# Fitting a minibinder to C11orf68

How do you grip a protein surface that offers little more than methyl groups and methionines, bordered by charges? That was the problem posed by this site on the human UPF0696 protein C11orf68. A binder had to cover an alanine-rich helix while accommodating the polar groups around it, which give up their water at a price.

The target sequence: EDGFTAEHLAAEAMAADMDPWLVFDARTTPATELDAWLAKYPPSQVTRYGDPGSPNSEPVGWIAVYGQGYSPNSGDVQGLQAAWEALQTSGRPITPGTLRQLAITHHVLSGKWLMHLAPGFKLDHAWAGIARAVVEGQLQVAKVSPRAKEGGRQVICVYTDDFTDRLGVLEADSAIRAAGIKCLLTYKPDVYTYLGIYRANRWHLCPTLYESRFQLGGSARGSRVLDRANNVELT

The starting binder, 103 residues long: GSRELRKEVRELILKAWLLVFKAVELAEKGDVSEAIQVLREAADLFQEAAKLAQKAGDPELAIRALEMAAWVLEYIARLLEKQGKPDEAKQAKERAEQIKEKE

Predicted starting complex, target first:
Amino acid sequence: EDGFTAEHLAAEAMAADMDPWLVFDARTTPATELDAWLAKYPPSQVTRYGDPGSPNSEPVGWIAVYGQGYSPNSGDVQGLQAAWEALQTSGRPITPGTLRQLAITHHVLSGKWLMHLAPGFKLDHAWAGIARAVVEGQLQVAKVSPRAKEGGRQVICVYTDDFTDRLGVLEADSAIRAAGIKCLLTYKPDVYTYLGIYRANRWHLCPTLYESRFQLGGSARGSRVLDRANNVELT
Amino acid sequence: GSRELRKEVRELILKAWLLVFKAVELAEKGDVSEAIQVLREAADLFQEAAKLAQKAGDPELAIRALEMAAWVLEYIARLLEKQGKPDEAKQAKERAEQIKEKE
């Protein structure tokens, strides 16, 4: 919500990226094994640091599911960061179009739908639905944070491979809703994460590109999606 | 024990990342000298985390923490070049290379 909270969550995510992940990889593991894996590692019970009594004995940074088509490619992040630094001193205006062009030029096109849920049945159920959608091919890649010691909401990230492909982003939203998820979703391109743009900034850049709100009845997609940059409803 | 050391390492790493994001915000606002000071603290925390990770029997995390410390020093070098301080930038780059050689 506020930029300070977003920066803390980003720092926690960066720290978690440095630890091992628990991964179900559909490229090498039969789909029939998914339900047993989900039962063994519910995100409400997998602990960040491997607490006694949890299913994991070692620290876990993320729990992830990779779809059949997953291809790990983050693009030219170093070139992106250097170009961003040069742009800031150039005197040229910095706009959302500027960030879009940088992302395209450096092939840093991934982005993610985010949802935040409290530990418990709703989180585990939502994750299971997302994981099944990934293995079945409706979604590409997803991850969920493990349970932290102090408790608090956990995050599910559902990735798309190209934030400039609006239809692909909206299709991912639809697949998430088809899995029965009714909470607020926000979409953030990874380019903003790599450049450290998380809260109100002097360029008025909005790291949340889209919001999706569940809509009961009337909507073909089951949600209303708002383009935050242009304040325009897309559905 | 070793489990508690591993948690302490992760706390240092979290603090280091929080400082990195604070420094990015400072640099965004034009407070580049302050950003550099905060980044030096972050680099020191990553190095401390690496030493403690090694002691805790987690050499993979120690290597990654050293890689982050080096990355922070390279970021410091880029900021120093923007300030017109190429000699200080060179020193930061040399320190980053020394860290990479130690991992």

Every structure and outcome here came from a structural model, and each remains a plausible but untested prediction.

At the start, the binder's first helix laid Ile13, Leu14, Trp17, Leu18 and Phe21 against the target helix carrying Ala11, Met14, Ala15 and Met18. Its third helix reached target Met18 and Glu85. Each variant was made from, and compared with, the best binder so far, which we will call the reference.

## 1. Positions 21, 28 and 61

The first variant changed phenylalanine 21 to tyrosine, glutamate 28 to aspartate and leucine 61 to methionine. Computed binding went down sharply.

Binder Phe21 had rested against target Ala10, Ala11, Met14 and Tyr198, while binder Glu28 met target Arg202 and Trp203, and binder Leu61 touched target Met18. The edited binder could not be placed reliably. Burying a hydroxyl at position 21 may have been costly, but the edits could not be judged separately. The starting design remained the reference.

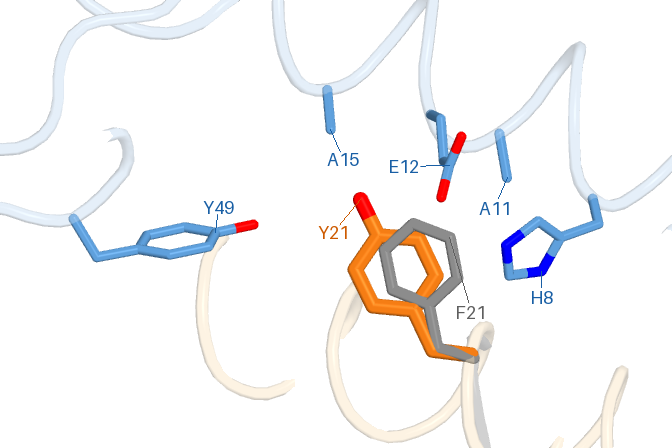
Phenylalanine 21 (gray) to tyrosine (orange), with the old binder overlaid on the new pose and target His8, Ala11, Glu12, Ala15 and Tyr49 in blue. The close-ups each come from a single predicted structure, whose polar contacts are dashed; some don't hold up in repeat predictions, and the text doesn't count them.

## 2. Positions 14, 17, 18, 24 and 75

Next came leucine 14 to valine, tryptophan 17 to tyrosine, leucine 18 to serine, valine 24 to histidine and tyrosine 75 to histidine. The calculation strongly disfavored this variant, and it was dropped.

Binder Leu14, Trp17 and Leu18 had surrounded target Ala11, whereas the other two positions made little or no contact. Shrinking three central side chains plausibly removed too much nonpolar surface, although no dependable pose emerged to check that idea.

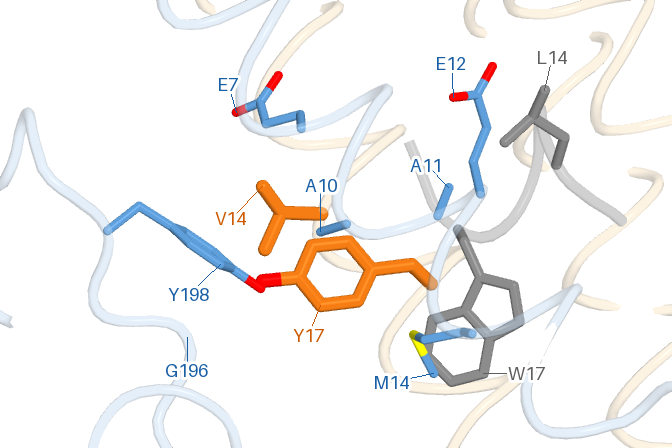
Tryptophan 17 to tyrosine and leucine 14 to valine, with target residues including Ala10, Ala11, Glu12 and Met14.

## 3. Positions 24, 27, 28, 64 and 82

This variant changed valine 24 to methionine, alanine 27 to serine, glutamate 28 to aspartate, arginine 64 to lysine and lysine 82 to arginine. Predicted affinity was higher.

On the binder's first helix, Met24 grazed target Leu195 and Gly196, Ser27 found no lasting partner, and Asp28 added a hydrogen bond to target Gln88. On the third, Lys64 and Arg82 gained hydrogen bonds to the backbone of target Met18 and Glu85, respectively. The binder's unchanged Trp71 and Glu74 also bonded to target Gln81 and Gln78. This wider polar network probably helped, and all five edits entered the reference together.

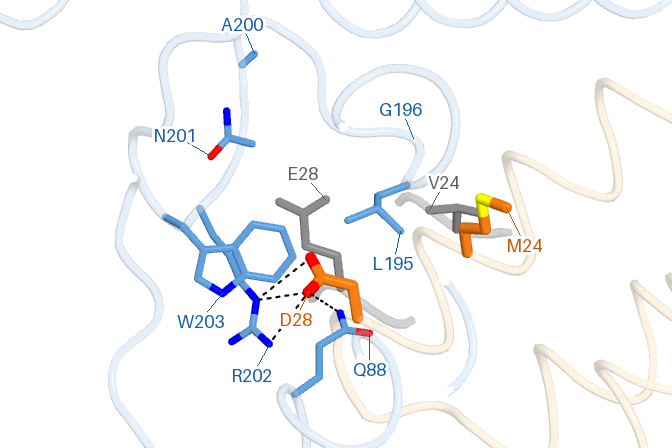
Glutamate 28 to aspartate and valine 24 to methionine, with target Gln88, Leu195, Gly196, Arg202 and Trp203.

## 4. Position 24

With the single edit methionine 24 to tyrosine, the design was less likely to bind, by the model.

The light contact with target Leu195 and Gly196 disappeared. Elsewhere, binder Phe21 lost target Tyr198, and binder Trp71 lost target Gln81. A rigid ring perhaps fitted this edge less comfortably than a flexible chain, and Met24 stayed.

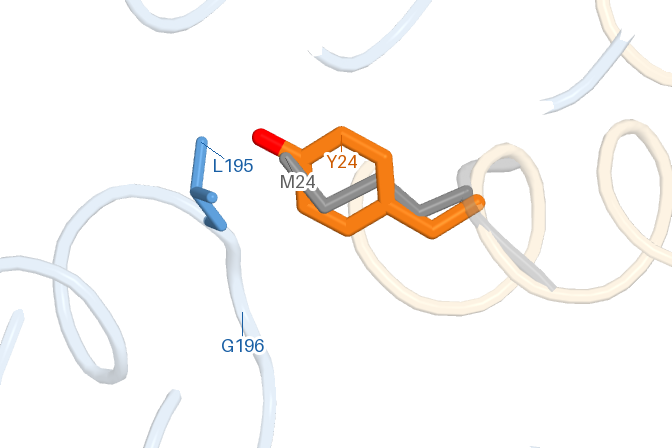
Methionine 24 to tyrosine, with target Leu195 and Gly196.

## 5. Position 10

Changing arginine 10 to tryptophan made predicted affinity much lower.

From the binder's first helix, Arg10 had formed a salt bridge with target Asp19 and leaned on target Tyr49 and Pro59. The tryptophan instead lay against target Met18, Asp19 and Pro20, and the binder sat differently. Arginine, whose charge and reach seemed to help set the pose, was retained.

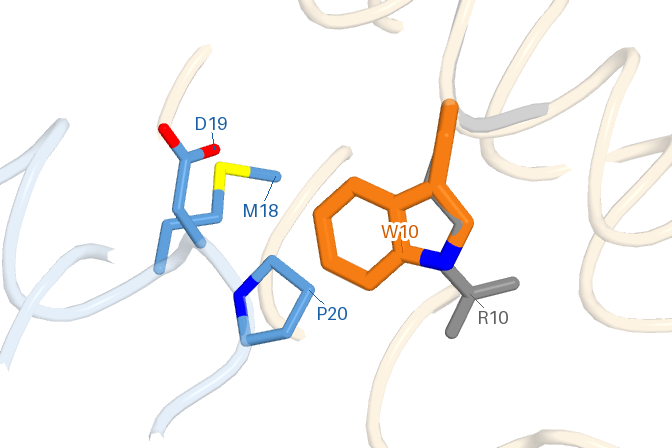
Arginine 10 to tryptophan, with the old binder overlaid on the new pose and target Met18, Asp19 and Pro20.

## 6. Position 28

The next edit was aspartate 28 to asparagine, and computed binding went up.

Binder Asn28 preserved the contacts with target Gln88, Arg202 and Trp203, and added hydrogen bonds to target Trp84 and the backbone of Leu195 and Gly196. Why would so small an edit matter? A carboxylate only accepts hydrogen bonds, whereas an amide also donates them and carries no charge to bury. That likely suited a niche lined with backbone groups. This variant became the reference.

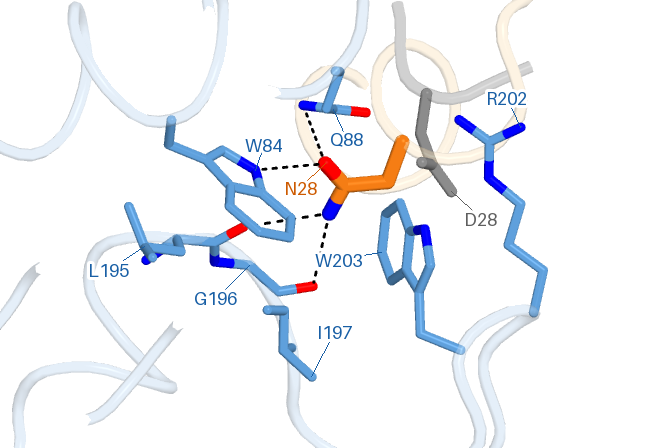
Aspartate 28 to asparagine, with target Trp84, Gln88, Leu195, Gly196, Arg202 and Trp203.

## 7. Positions 25 and 27

Editing glutamate 25 to aspartate and serine 27 to alanine left predicted affinity about level.

Binder Glu25 had sat near the like charge of target Glu7, and Asp25 instead paired with target Arg199. Either residue at binder position 27 only brushed target Gln88. Meanwhile, binder Arg78 lost its salt bridge to target Glu85, possibly cancelling any gain. Neither edit was kept.

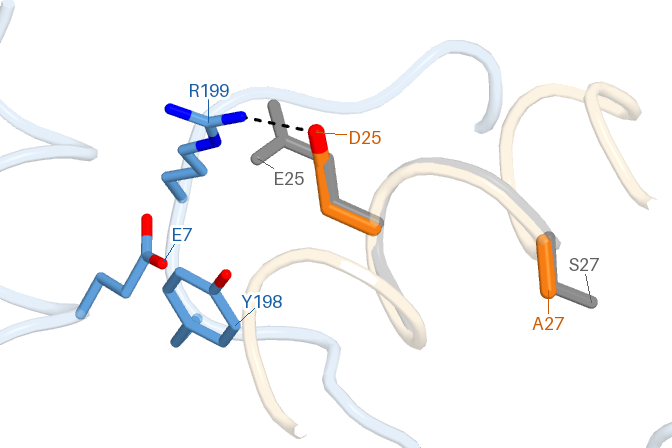
Glutamate 25 to aspartate and serine 27 to alanine, with target Glu7, Tyr198 and Arg199.

## 8. Positions 18 and 21

Leucine 18 to tyrosine came with phenylalanine 21 to methionine. The calculation had no real preference, so the reference stood.

Binder Tyr18 kept target His8, gave up Ala11 and reached Phe4 and Glu7. Binder Met21 still covered target Ala10, Ala11 and Met14, trading Thr193 and Tyr198 for Glu7. This stretch apparently tolerated another arrangement of large, mostly nonpolar groups.

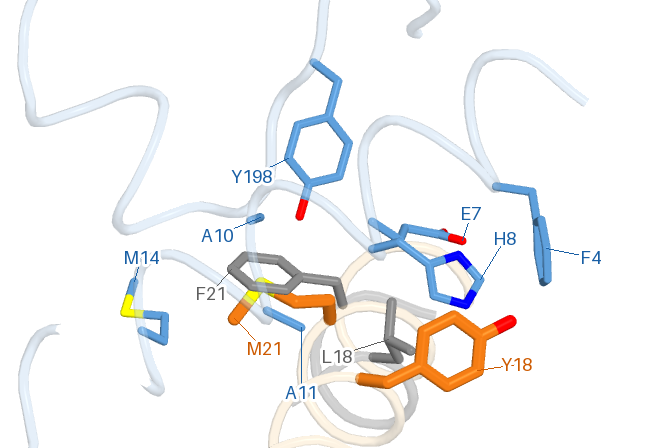
Phenylalanine 21 to methionine and leucine 18 to tyrosine, with target Phe4, Glu7, His8, Ala10, Ala11 and Met14.

## 9. Positions 6, 7, 20 and 61

Here the edits were arginine 6 to lysine, lysine 7 to arginine, valine 20 to isoleucine and leucine 61 to methionine. Computed binding hardly moved.

In the binder's first helix, Lys6 maintained the salt bridge to target Glu58, and position 20 remained unengaged. Binder Arg7 gained target Tyr49 and a salt bridge to Asp51, but approached the target's positive Lys149. Binder Met61 touched target Asp19 as well as Met18. Exposed salt bridges often yield little in competition with water, which may explain the tie. The reference was unchanged.

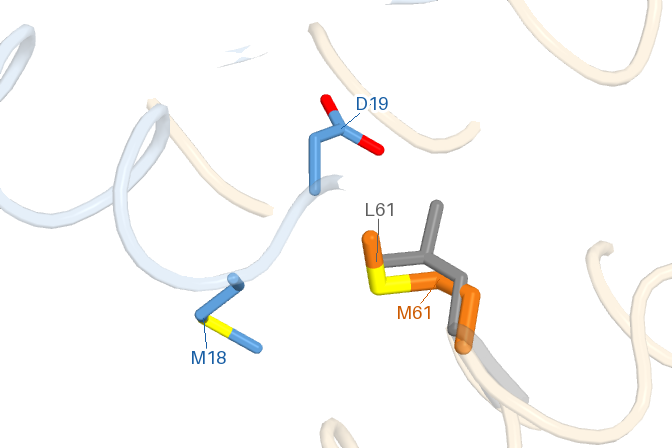
Leucine 61 to methionine, with target Met18 and Asp19.

## 10. Positions 6, 20 and 61

This variant repeated arginine 6 to lysine, valine 20 to isoleucine and leucine 61 to methionine. It was roughly equal to the reference by the score, and was not adopted.

The edited residues behaved as in the previous variant. Since the two differed only at binder position 7, the choice of lysine or arginine there appeared unimportant.

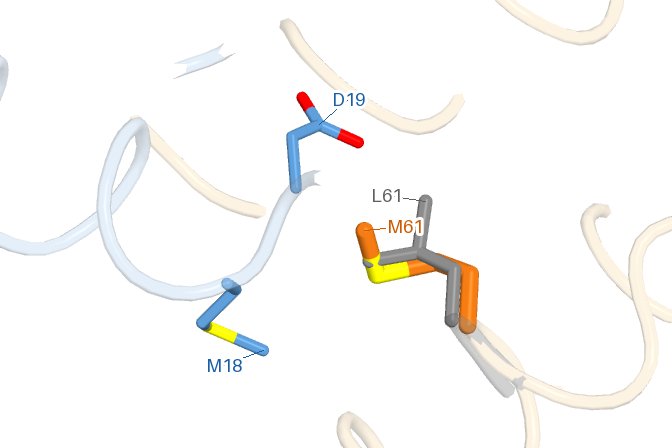
Leucine 61 to methionine, beside target Met18 and Asp19.

## 11. Positions 7, 59 and 61

With lysine 7 to arginine, proline 59 to aspartate and leucine 61 to methionine, the design was about as likely to bind, by the model.

Binder positions 7 and 59 had no consistent target partner before or after, and Met61 simply took over leucine's contact with target Met18. These edits were set aside.

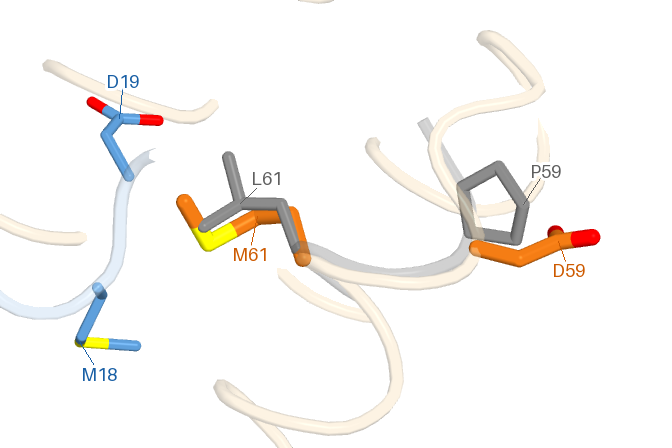
Leucine 61 to methionine and proline 59 to aspartate, with target Met18 and Asp19.

## 12. Positions 7, 61 and 75

Lysine 7 to arginine and leucine 61 to methionine now accompanied tyrosine 75 to tryptophan. The variant was slightly superior by the score.

On the binder's third helix, Tyr75 had rested against target Glu85, and Trp75 hydrogen-bonded to it. Binder Met61 again reached target Asp19, while binder Arg7 neared target Lys149. The indole's hydrogen bond was a tempting explanation, given the earlier ties involving the other two edits, but Trp75 was never tried alone. All three joined the reference.

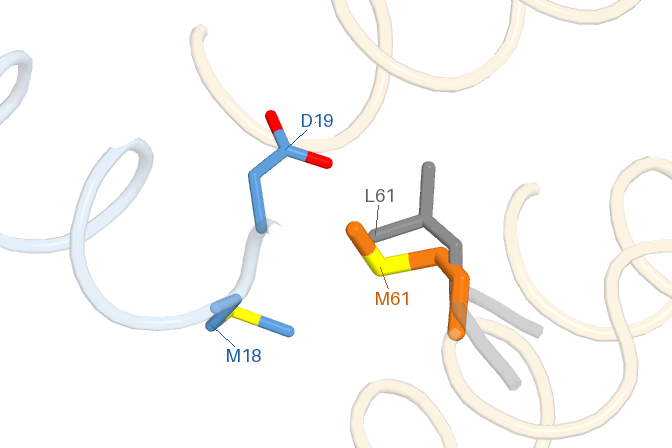
Leucine 61 to methionine, shown with target Met18 and Asp19.

## 13. Positions 6, 20 and 27

Combining arginine 6 to lysine, valine 20 to isoleucine and serine 27 to alanine made predicted affinity slightly lower.

Contacts at the edited positions were unchanged and offered no explanation. Small shifts elsewhere may have mattered, since binder Met24 lost target Tyr194 and binder Trp71 lost its hydrogen bond to target Gln81. The reference held.

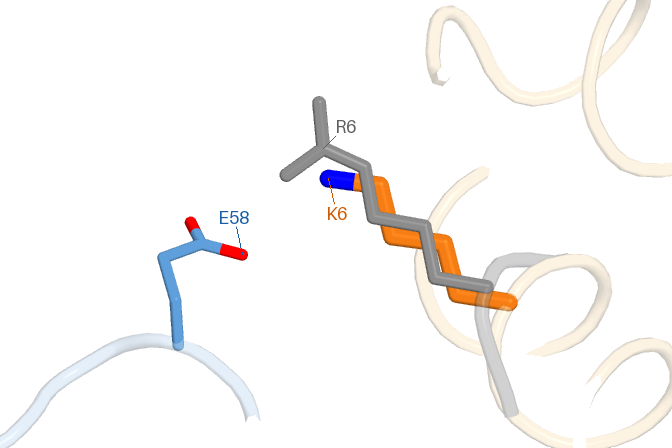
Arginine 6 to lysine, with target Glu58.

## 14. Positions 17 and 28

This variant changed tryptophan 17 to tyrosine and asparagine 28 to valine. Computed binding went down steeply.

Binder Tyr17 touched the same target residues as tryptophan had, with a smaller ring. Binder Val28 still lay against target Arg202 and Trp203, but the position's hydrogen bonds were gone. Either loss could have contributed, and both edits were discarded.

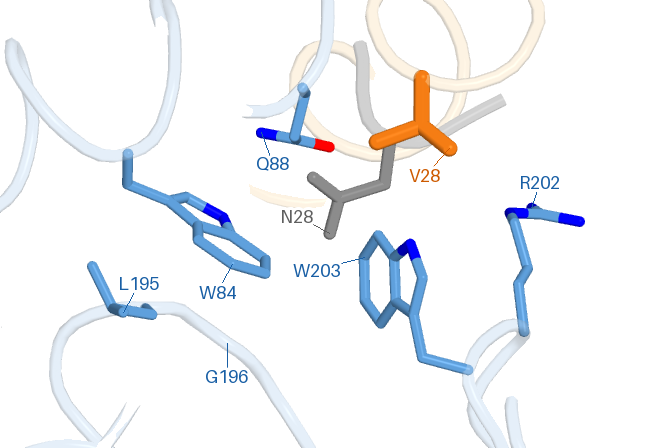
Asparagine 28 to valine, with target Trp84, Gln88, Leu195, Gly196, Arg202 and Trp203.

## What the predictions favored

The best design was variant 12, which carried forward the changes from variants 3 and 6. Its predicted affinity was far higher than the starting binder's, and its interface was modelled with confidence.

Its sequence: GSRELRREVRELILKAWLLVFKAMELSNKGDVSEAIQVLREAADLFQEAAKLAQKAGDPEMAIKALEMAAWVLEWIARLLERQGKPDEAKQAKERAEQIKEKE

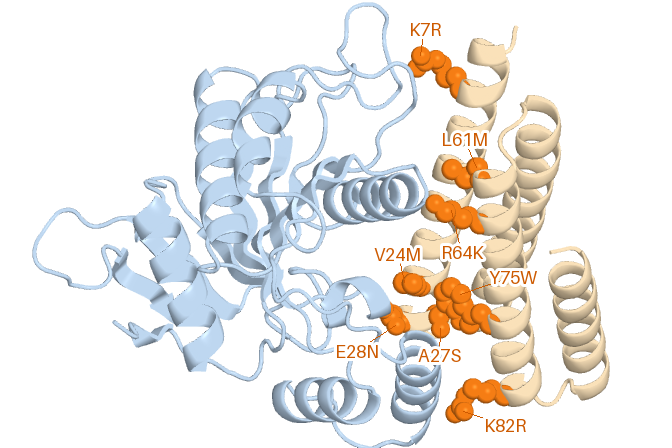
The final complex, with the target pale blue, the binder pale orange and side chains that differ from the start as orange spheres.

So what did this target want? The predictions favored large nonpolar side chains at binder positions 13, 14, 17, 18 and 21, covering the target's alanines and methionines. Polar anchors flanked that patch, each supported by a single-edit variant: binder Arg10 paired with target Asp19, and binder Asn28 offered a neutral amide to target Trp84, Gln88 and the nearby backbone. Flexible methionine was preferred to tyrosine at binder position 24.

On the third helix, where the evidence came only from combined edits, the favored binder placed Met61, Lys64 and Met68 around target Met18, and offered the donors Trp71, Trp75, Arg78 and Arg82 to the target helix bearing Gln81 and Glu85.

Conservative swaps at the rim earned little. The predictions argued against replacing binder Arg10 with a bulky aromatic, and against combinations that put a hydroxyl on Phe21, shrank the central nonpolar side chains or stripped position 28 of its hydrogen bonds.